Antibody Fv variants against an AMIN-like domain-containing protein from Demequina sp. PMTSA13

Target sequence: MTMRVARHDCFDRWVMEFTGSGPAPGWSVTPYGASTFLVDPSGEPLSPPLEGTASLDVAFGAWYDGTPLDQSAYAGPLVLRPGDTTEILEVRLISGFEGISHAAIGLAEPRPYKVAWLTDPVRLVIDVSTA

Starting Fv (heavy chain H: and light chain L:, each numbered sequentially): VH: EVQLVESGGGLVQPGGSLRLSCAASGFTIKNLWIHWVRQAPGKGLEWVAYINVRTGKTDYADSVKGRFTISADTSKNTAYLQMNSLRAEDTAVYYCARDESISGGKYDAALGYWGQGTLVTVSS VL: DIQMTQSPSSLSASVGDRVTITCRASQDIRGFLAWYQQKPGKAPKLLIYSASNLLSGVPSRFSGSGSGTDFTLTISSLQPEDFATYYCQQYYNYPYTFGQGTKVEIK

Structure prediction before any mutation:
């Protein structure tokens, strides 16, 4: 399982690429403010607050192997702060509660976004409009 | 090569002020996160402050809030720590360090590159 | 604040020994843990990030494990150059905090 962020002409793209035998049982994306992102199960605010003024809570992949984010399933950075993107300022990958993982995506401002589930390989893709 | 060099340490009386510099070479700080970490003689490490140079956002350990100010000057590729109202307990070696969370970075928000430190002694 | 407690505070071991250092967080920090090595008179050097990910150039005898509150640094076969103090650090919440350190002495 790997994560990447890249700048494109009209959007910034976040991708989680999966290496298992199939998708997690589901995913969700929920918009919040950057300082109002709360962490399961404590309900505590994320500290430091996400960079920017808005955020996306991307929940995913939790039930694929009964293990949310762990070192055997994901070996990349837990914090990624792209330097050349327009709207995506920060991503924090947070191991979830009861097998649900979260990618907390900090945005410079509230923006429209699109979510896609792709195959070959299996990927969860979020495009945040920069237009 | 990637280097961070601290300067500006010295002996100062309680209540005094010092300004530390962290000069970067081999990379540009303008989109990076720079931290200050201190170590009292014979003691462990204590995180002091950070600056997100891209946005100007800062935060501080409670022990230094209101007395210390972190800043950066991208034209000089240098971060600064202004230390006011210094106390004996501020005596330490002060390190600046680069956060590795950047795009194309390798090592998360951990502190991958450190300067060699500058000693601040607060004593009457 | 999240307190980080290392154990032991110091240890002595022979070249070739397996060394284990533990780090306990006062609350769940997920995997947001780094390990540093510091030699006398030198700045700390990052060894491990995200609890278990080894930096490029760090010898493979170093490994890290754990998640949540309990973490371990292991040196599988201690070498003379591994004489140092080792620190864990959480970067989950502000303020970022370090363990008190573990001094490793080689006999």
């Amino acid at each position: 399982m790997t994560m990447r962020v890249a700048r494109h002409d009209c959007f910034d793209r976040w991708v989680m690429e999966f290496t298992g035998s199939g998708p997690a049982p589901g995913w969700s994306v929920t918009p919040y403010g950057a300082s109002t992102f709360l962490v399961d199960p404590s309900g505590e605010p994320l500290s430091p607050p996400l960079e920017g003024t808005a955020s996306l809570d991307v929940a995913f992949g939790a039930w694929y192997d009964g293990t949310p984010l762990d070192q055997s399933a994901y070996a990349g950075p837990l914090v990624l702060r792209p330097g050349d993107t327009t709207e995506i300022l920060e991503v924090r990958l947070i191991s979830g509660f009861e097998g649900i993982s979260h990618a907390a995506i900090g945005l410079a401002e509230p923006r429209p976004y699109k979510v896609a589930w792709l195959t070959d390989p299996v990927r969860l893709v979020i495009d945040v409009s920069t237009a | 090569e990637v280097q961070l060099v601290e300067s500006g340490g010295g002996l100062v009386q309680p209540g005094g002020s010092l300004r530390l510099s962290c000069a970067a070479s081999g990379f540009t700080i303008k989109n990076l996160w720079i931290h200050w970490v201190r170590q009292a003689p014979g003691k462990g490490l204590e995180w002091v402050a950070y600056i997100n140079v891209r946005t100007g956002k800062t935060d501080y350990a409670d022990s230094v809030k209101g007395r210390f100010t972190i800043s950066a000057d991208t034209s000089k590729n240098t971060a600064y720590l202004q230390m006011n109202s210094l106390r004996a307990e501020d005596t330490a070696v002060y390190y600046c360090a680069r956060d590795e969370s950047i795009s194309g970075g390798k090592y998360d928000a951990a502190l991958g590159y450190w300067g060699q430190g500058t000693l601040v002694t607060v004593s009457s | 604040d999240i307190q980080m407690t290392q154990s032991p505070s110091s240890l002595s071991a022979s070249v070739g020994d397996r060394v284990t250092i533990t780090c306990r967080a006062s609350q769940d920090i997920r995997g947001f843990l780094a390990w540093y090595q510091q030699k006398p008179g030198k700045a700390p050097k990052l060894l491990i990030y995200s609890a278990s990910n080894l930096l490029s150039g760090v010898p493979s005898r170093f490994s890290g494990s754990g998640s949540g509150t309990d973490f371990t640094l292991t040196i599988s076969s201690l070498q003379p150059e591994d004489f140092a103090t080792y620190y864990c650090q959480q970067y989950y919440n502000y303020p970022y905090t370090f363990g008190q350190g573990t001094k490793v002495e080689i006999k």

All structures and binding outcomes here were computed predictions, and none was tested by experiment.

1. The first candidate combined H:I102L/H:D108V in CDR-H3 with L:F32Y in CDR-L1. The starting Fv could not be placed reliably on the target, so the old residues had no assignable contacts. My guess from the modelling was that these swaps strengthened binding, and the candidate became the template, the base for further swaps. H:L102 and H:V108 both rested against target P77, while L:Y32 lay against L78 and V79 and hydrogen-bonded to the L93 backbone (residues without a prefix are the target's). Nonpolar side chains probably suited this proline and its greasy neighbours, though no single swap could be credited.

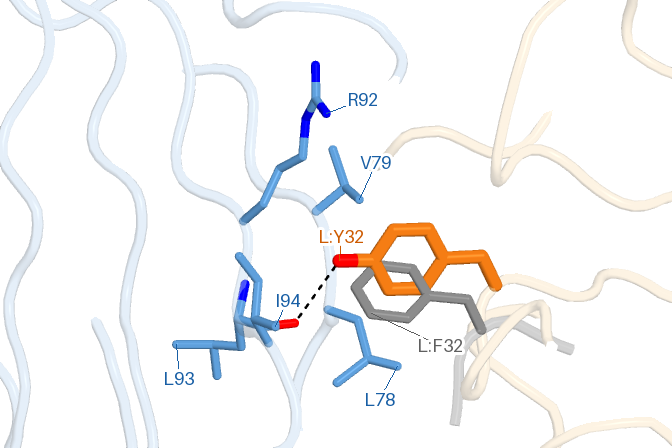
L:F32Y near target L78, V79, R92 and L93, with the old side chain gray, the new one orange and target residues blue. Throughout, dashed lines are the polar contacts of just the one model drawn; the discussion ignores those that don't recur across predictions.

2. Next came H:D99E/H:L102F/L:Y91F. In CDR-H3, H:D99 had formed a salt bridge with R81 and H:L102 had touched P77; in CDR-L3, L:Y91 had leaned on V79. Binding-wise, the variant was predicted to be severely impaired, and the template stayed. No dependable binding mode emerged. The swaps were chemically mild, but a longer acid or a bulkier ring may have been too much for a close fit.

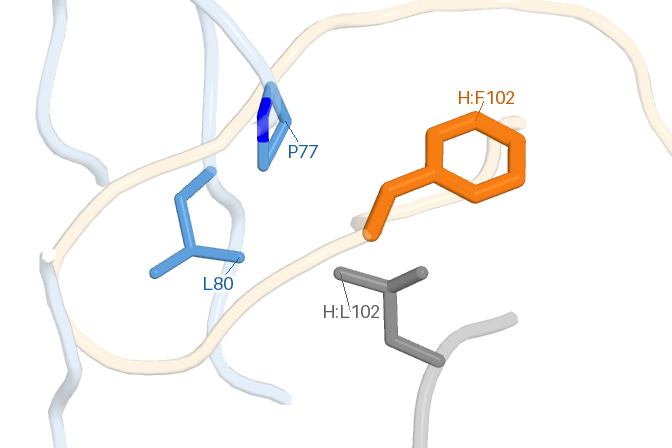
H:L102F near target P77 and L80, with the variant laid onto the template's pose.

3. This candidate carried H:R54K/L:N53D. H:R54, in CDR-H2, had hydrogen-bonded to the T85 backbone and lain against L89, while L:N53, in CDR-L2, had only grazed A75 and G76. After the swaps, the Fv was expected to hold the target far more loosely than the template did, and both were dropped. Its placement became uncertain. A new charge beside the uncharged A75–G76 stretch was one possible cause, but the pairing left that open.

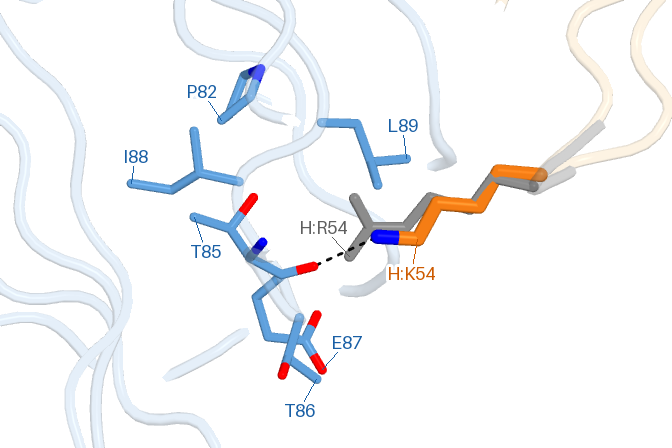
H:R54K near target P82, T85 and L89.

4. H:G104H/H:G105Q/H:Y107L reworked CDR-H3. H:G104 had brushed D84. H:G105 and H:Y107 had made backbone-to-backbone hydrogen bonds with G83 and R81, respectively, and the tyrosine had also covered G83. Predicted binding deteriorated sharply versus the template, which was retained. The complex no longer took on a well-defined arrangement. Glycine permits tight turns and close backbone approach, so adding side chains there may have distorted the loop.

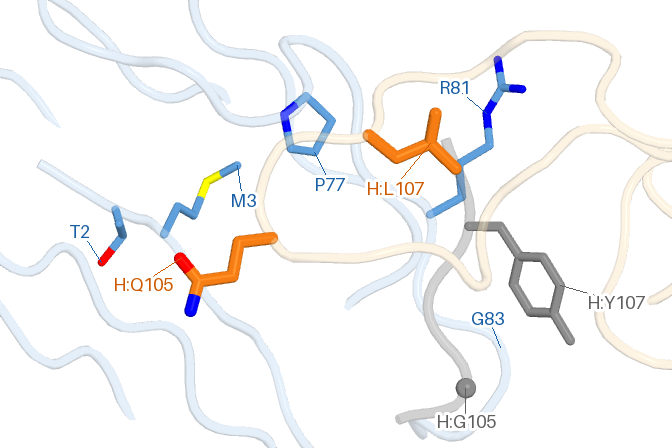
H:Y107L/H:G105Q near target R81 and G83, overlaid on the template's pose.

5. The single swap H:K57R changed a CDR-H2 lysine that had been salt-bridged to E51. In the modelled complex it was an affinity-enhancing change, and this candidate became the template. H:R57 kept the bridge, added hydrogen bonds to the backbone of P49 and L50, and lay along P49 and E51. The broad guanidinium group probably let one side chain serve both the acid and the nearby carbonyls.

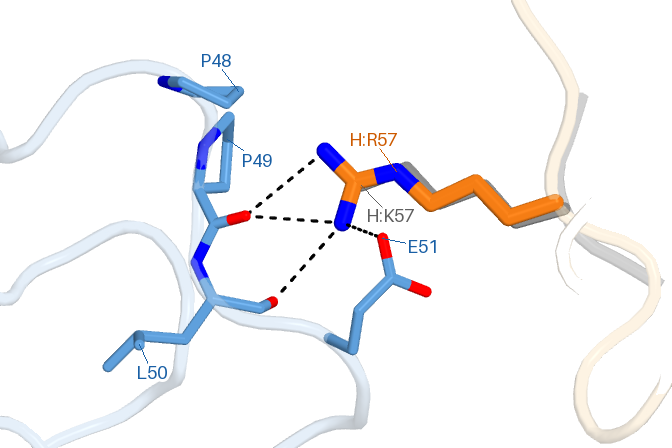
H:K57R beside target P49, L50 and E51.

6. H:R54M/H:G105K came next. In the template, H:R54 had hydrogen-bonded to the backbone of P82, G83 and T85 and touched L89, and H:G105 had paired its backbone with that of G83. Introducing the swaps greatly lowered the predicted affinity, and neither was kept. The Fv found no credible position on the target. Methionine could not donate arginine's side-chain hydrogen bonds, and lysine may have crowded the glycine's site; either could have mattered.

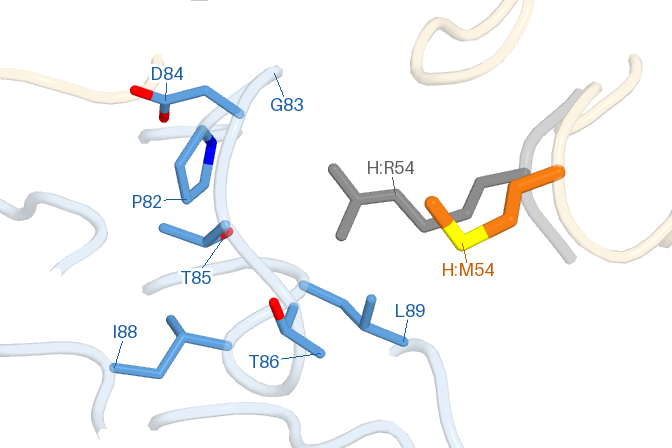
H:R54M near target P82, G83, T85 and L89, superposed on the template's pose.

7. H:N52R/H:A109L altered a CDR-H2 asparagine that had touched and hydrogen-bonded to E51, and a CDR-H3 alanine that had sat against V79. My reading of the prediction was that the pair weakened binding drastically, so the template stood. No trustworthy contacts could be assigned. Arginine near a glutamate and leucine near a valine were reasonable chemical matches, but both were larger than the originals and may have lacked room.

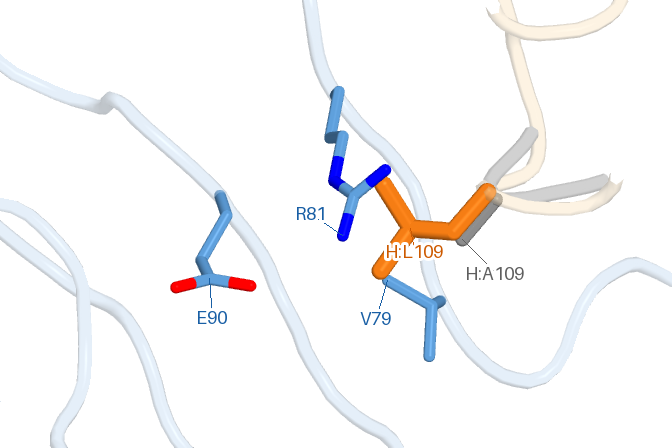
H:A109L near target V79, R81 and E90, laid onto the template's pose.

8. The next candidate was H:N31H/H:Y50R. H:N31, in CDR-H1, had nestled against G83 and hydrogen-bonded to its backbone, and H:Y50, in CDR-H2, had hydrogen-bonded to E51. In computed binding, the variant was heavily impaired, and it was set aside. Its orientation on the target was unresolved. Another arginine close to H:R57 may have disturbed the network around E51, or histidine may have fitted poorly at G83.

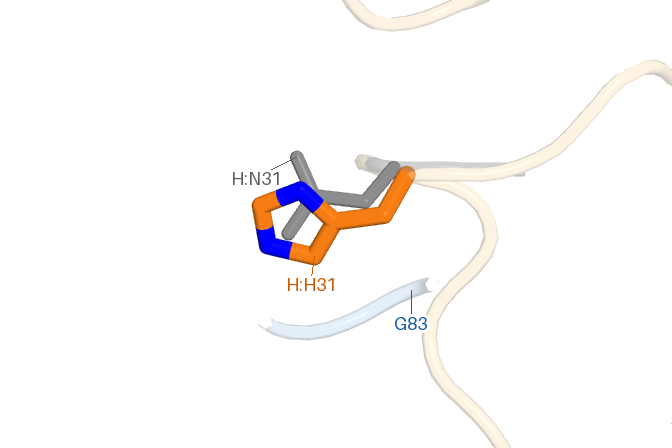
H:N31H beside target G83, overlaid on the template's pose.

9. H:K106N/L:N93D changed both CDR3 loops. H:K106 had formed a salt bridge with D84, touched V5 and P82, and hydrogen-bonded to the V5 backbone. L:N93 had hydrogen-bonded to S47 and rested on S47 and P48. With these swaps, the Fv was predicted to grip the target far more tightly than the template did, and the candidate replaced it. H:N106 kept the V5 hydrogen bond and now touched L80, giving up the salt bridge, while L:D93 reproduced the old contacts. The contacts did not explain so large a gain. A compact neutral residue may have seated CDR-H3 better, but the two swaps were not separated.

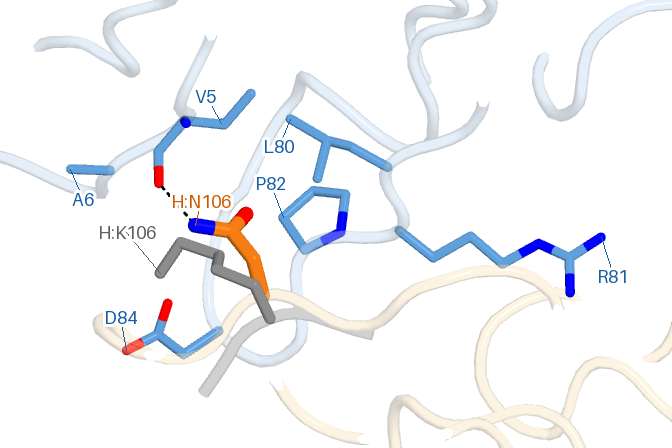
H:K106N among target V5, L80, P82 and D84.

10. H:Y107K replaced the CDR-H3 tyrosine that had lain over R81 and G83 and paired its backbone with that of R81. Modelled binding fell steeply relative to the template, and the swap was discarded. H:K107 kept the backbone bond and still touched R81, but no longer G83, and the hydrogen bond between H:G105 and G83 disappeared. The likeliest problem was a positive charge placed right beside the target's arginine.

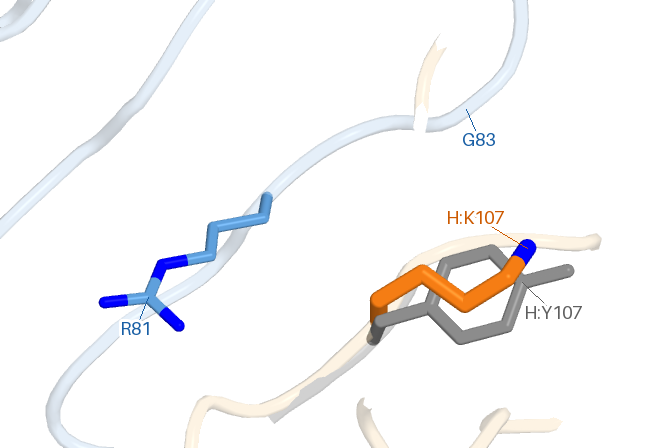
H:Y107K beside target R81 and G83.

11. This candidate combined H:R54Y/H:D99W/L:Y49E. H:R54 had hydrogen-bonded to the P82 backbone and to both backbone and side chain of T85, and had touched L89. H:D99 had been salt-bridged to R81, and the framework residue L:Y49 had leaned on P77. For the complex, the set was computed to be strongly affinity-reducing, and the template was unchanged. No convincing docking remained. Bulky rings had replaced charged partners of polar groups, and an acid had replaced a ring against proline, so any of these mismatches could have contributed.

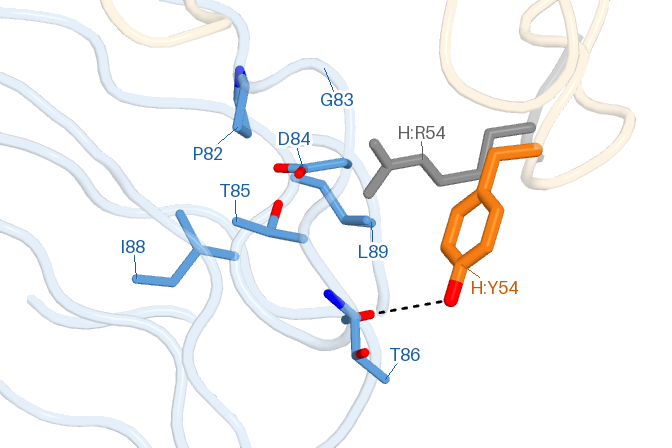
H:R54Y near target P82, T85 and L89.

12. H:R57K put lysine back where arginine had touched and salt-bridged E51 and hydrogen-bonded to the backbone of P49 and L50. Introducing it lowered the predicted affinity, so arginine stayed. H:K57 retained only the salt bridge. This mirrored candidate 5 and suggested that the position benefited from arginine's wider hydrogen bonding as well as its charge.

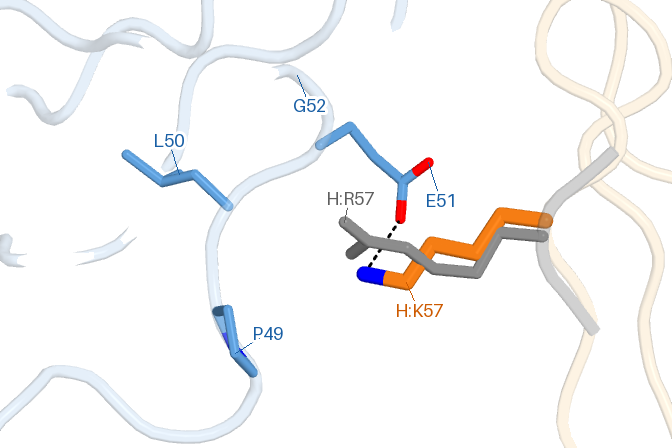
H:R57K beside target P49, L50 and E51.

13. H:R54K was tried alone, replacing the arginine that had hydrogen-bonded to P82 and T85 and lain against L89. My estimate from the modelling was that it left binding about unchanged, and the template kept H:R54. Lysine preserved the T85 backbone bond and the L89 contact, so a long basic side chain apparently sufficed. That cast suspicion on L:N53D in candidate 3, although the template had changed since then.

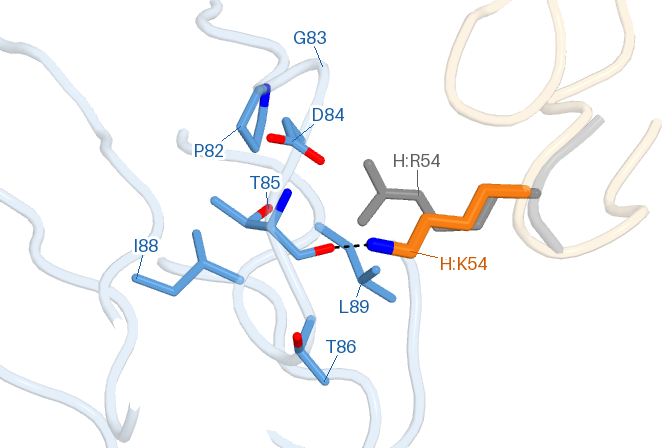
H:R54K near target P82, T85 and L89.

14. L:R30N changed a CDR-L1 arginine that had made only glancing contact with V39, I94 and S95. Binding-wise, the variant was predicted to be improved, and it became the template. L:N30 hydrogen-bonded to the backbone of L93 and S95 and to the S95 side chain. Elsewhere, H:A109 gained contact with R81, and L:Y32 with R92. A short amide, able both to donate and to accept hydrogen bonds, probably matched this strand better and let the Fv settle closer.

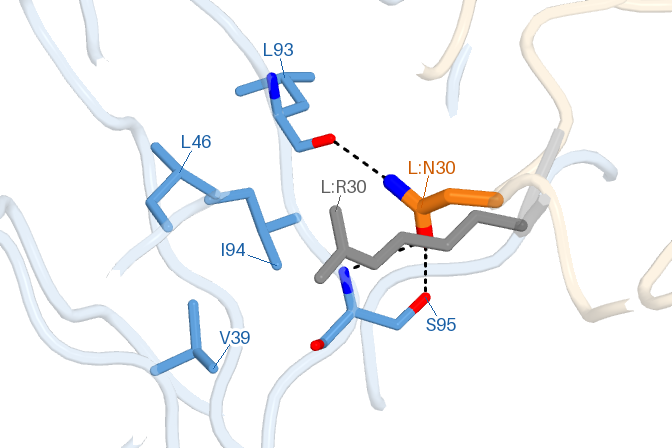
L:R30N near target L93, I94 and S95.

15. Next was H:D99P/L:G31L/L:Y92K. H:D99 had held the salt bridge to R81. L:G31, in CDR-L1, had skimmed Q71 and L78, and L:Y92, in CDR-L3, had skimmed S47 and P48. After these swaps, the Fv was expected to hold on much more loosely than the template did, and none was carried forward. L:L31 pressed against Q71 and L78, and L:K92 hydrogen-bonded to the S47 backbone, but H:P99 made no lasting contact. Also gone were the hydrogen bonds from H:R54 to P82 and from L:N30 to L93, and the contact of H:A109 with R81. Losing the salt bridge was a plausible cause, though it was not isolated.

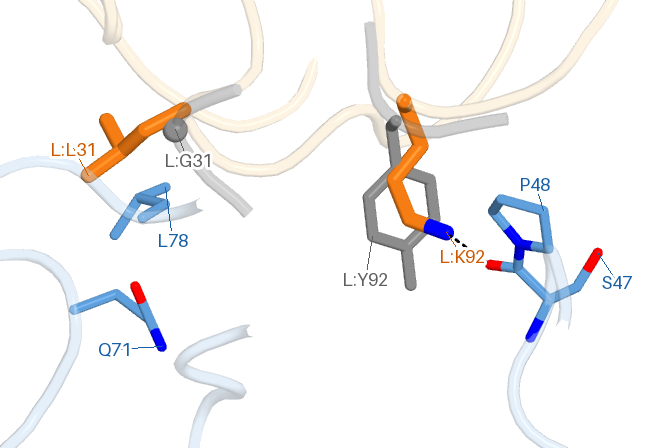
L:G31L/L:Y92K near target Q71, L78, S47 and P48.

16. L:A51V enlarged a CDR-L2 residue that had had no persistent contact with the target. Predicted binding held roughly steady versus the template, which kept its alanine. Valine made no stable contact either, and the contact between L:Y32 and R92 lapsed without evident cost. The position probably lay outside the working interface.

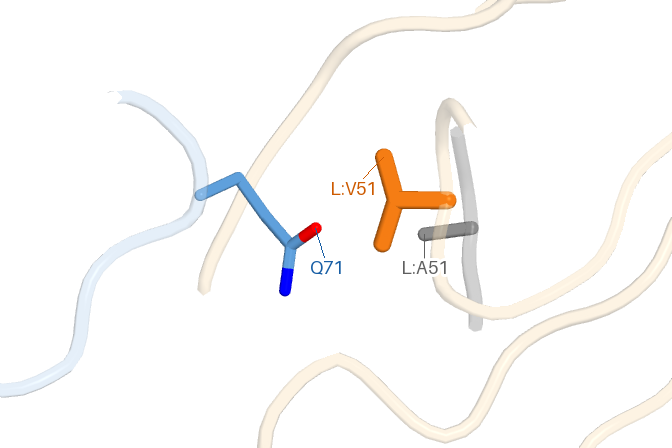
L:A51V with target Q71.

17. H:Y107N replaced the tyrosine that had covered R81 and G83 and bonded backbone to backbone with R81. In the modelled complex this was an essentially affinity-neutral change, and the template remained. H:N107 kept the backbone pairing and added a side-chain hydrogen bond to the R81 backbone, perhaps offsetting the lost ring. The bond between H:G105 and G83 vanished, as in candidate 10, so that loss alone was unlikely to explain the lysine result. Charge remained the more plausible reason.

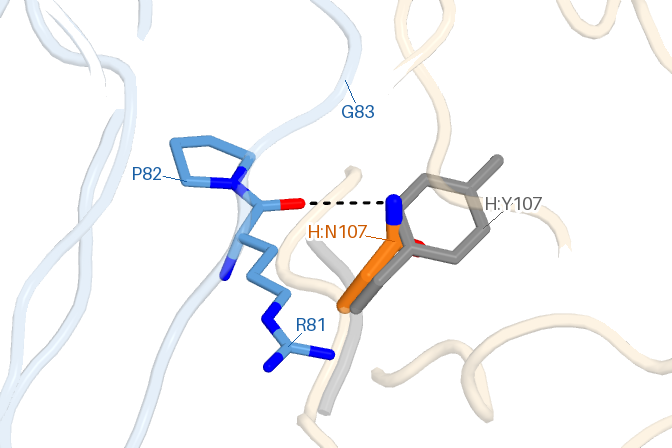
H:Y107N beside target R81, P82 and G83.

The best design overall was candidate 14, carrying H:K57R/H:I102L/H:K106N/H:D108V/L:R30N/L:F32Y/L:N93D. It had a confidently modelled interface and far better predicted binding than the starting Fv.

Final sequence: VH: EVQLVESGGGLVQPGGSLRLSCAASGFTIKNLWIHWVRQAPGKGLEWVAYINVRTGRTDYADSVKGRFTISADTSKNTAYLQMNSLRAEDTAVYYCARDESLSGGNYVAALGYWGQGTLVTVSS VL: DIQMTQSPSSLSASVGDRVTITCRASQDINGYLAWYQQKPGKAPKLLIYSASNLLSGVPSRFSGSGSGTDFTLTISSLQPEDFATYYCQQYYDYPYTFGQGTKVEIK

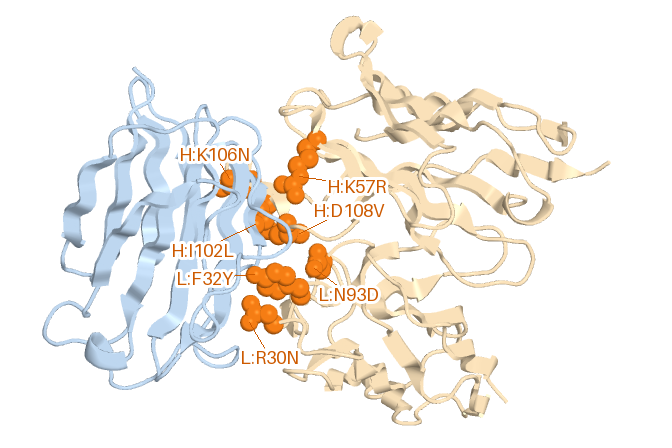
The whole final complex, with the target pale blue, the Fv pale orange and side chains that differ from the start as orange spheres.

The predictions favored nonpolar contact along target P77–V79, supplied by H:L102, H:V108, a small H:A109 and the tyrosines L:Y32, L:Y49 and L:Y91. Target R81 was held by the acid H:D99, with help from H:W33 and L:Y96. CDR-H3 ran backbone to backbone along R81 and G83, where the favored designs had glycine at H:105, asparagine at H:106 and a neutral residue, tyrosine or asparagine, at H:107.

Around the edges, the predictions favored well-matched hydrogen-bonding groups. Target E51 was surrounded by H:Y50, H:N52, H:T55 and H:R57, where arginine did better than lysine. The T85 loop accepted either basic residue at H:54. The L93–S95 strand preferred a short amide at L:30 to arginine, and L:D93 met S47 and P48.

The clearest things to avoid were lysine at H:107, beside target R81, and giving up arginine at H:57. Replacing H:D99 or the CDR-H3 glycines, enlarging H:N52, H:L102 or H:A109, removing the charge at H:54, and putting acids at L:49 or L:53 all accompanied large predicted losses, but only in combination with other swaps, so each remained a caution rather than a rule.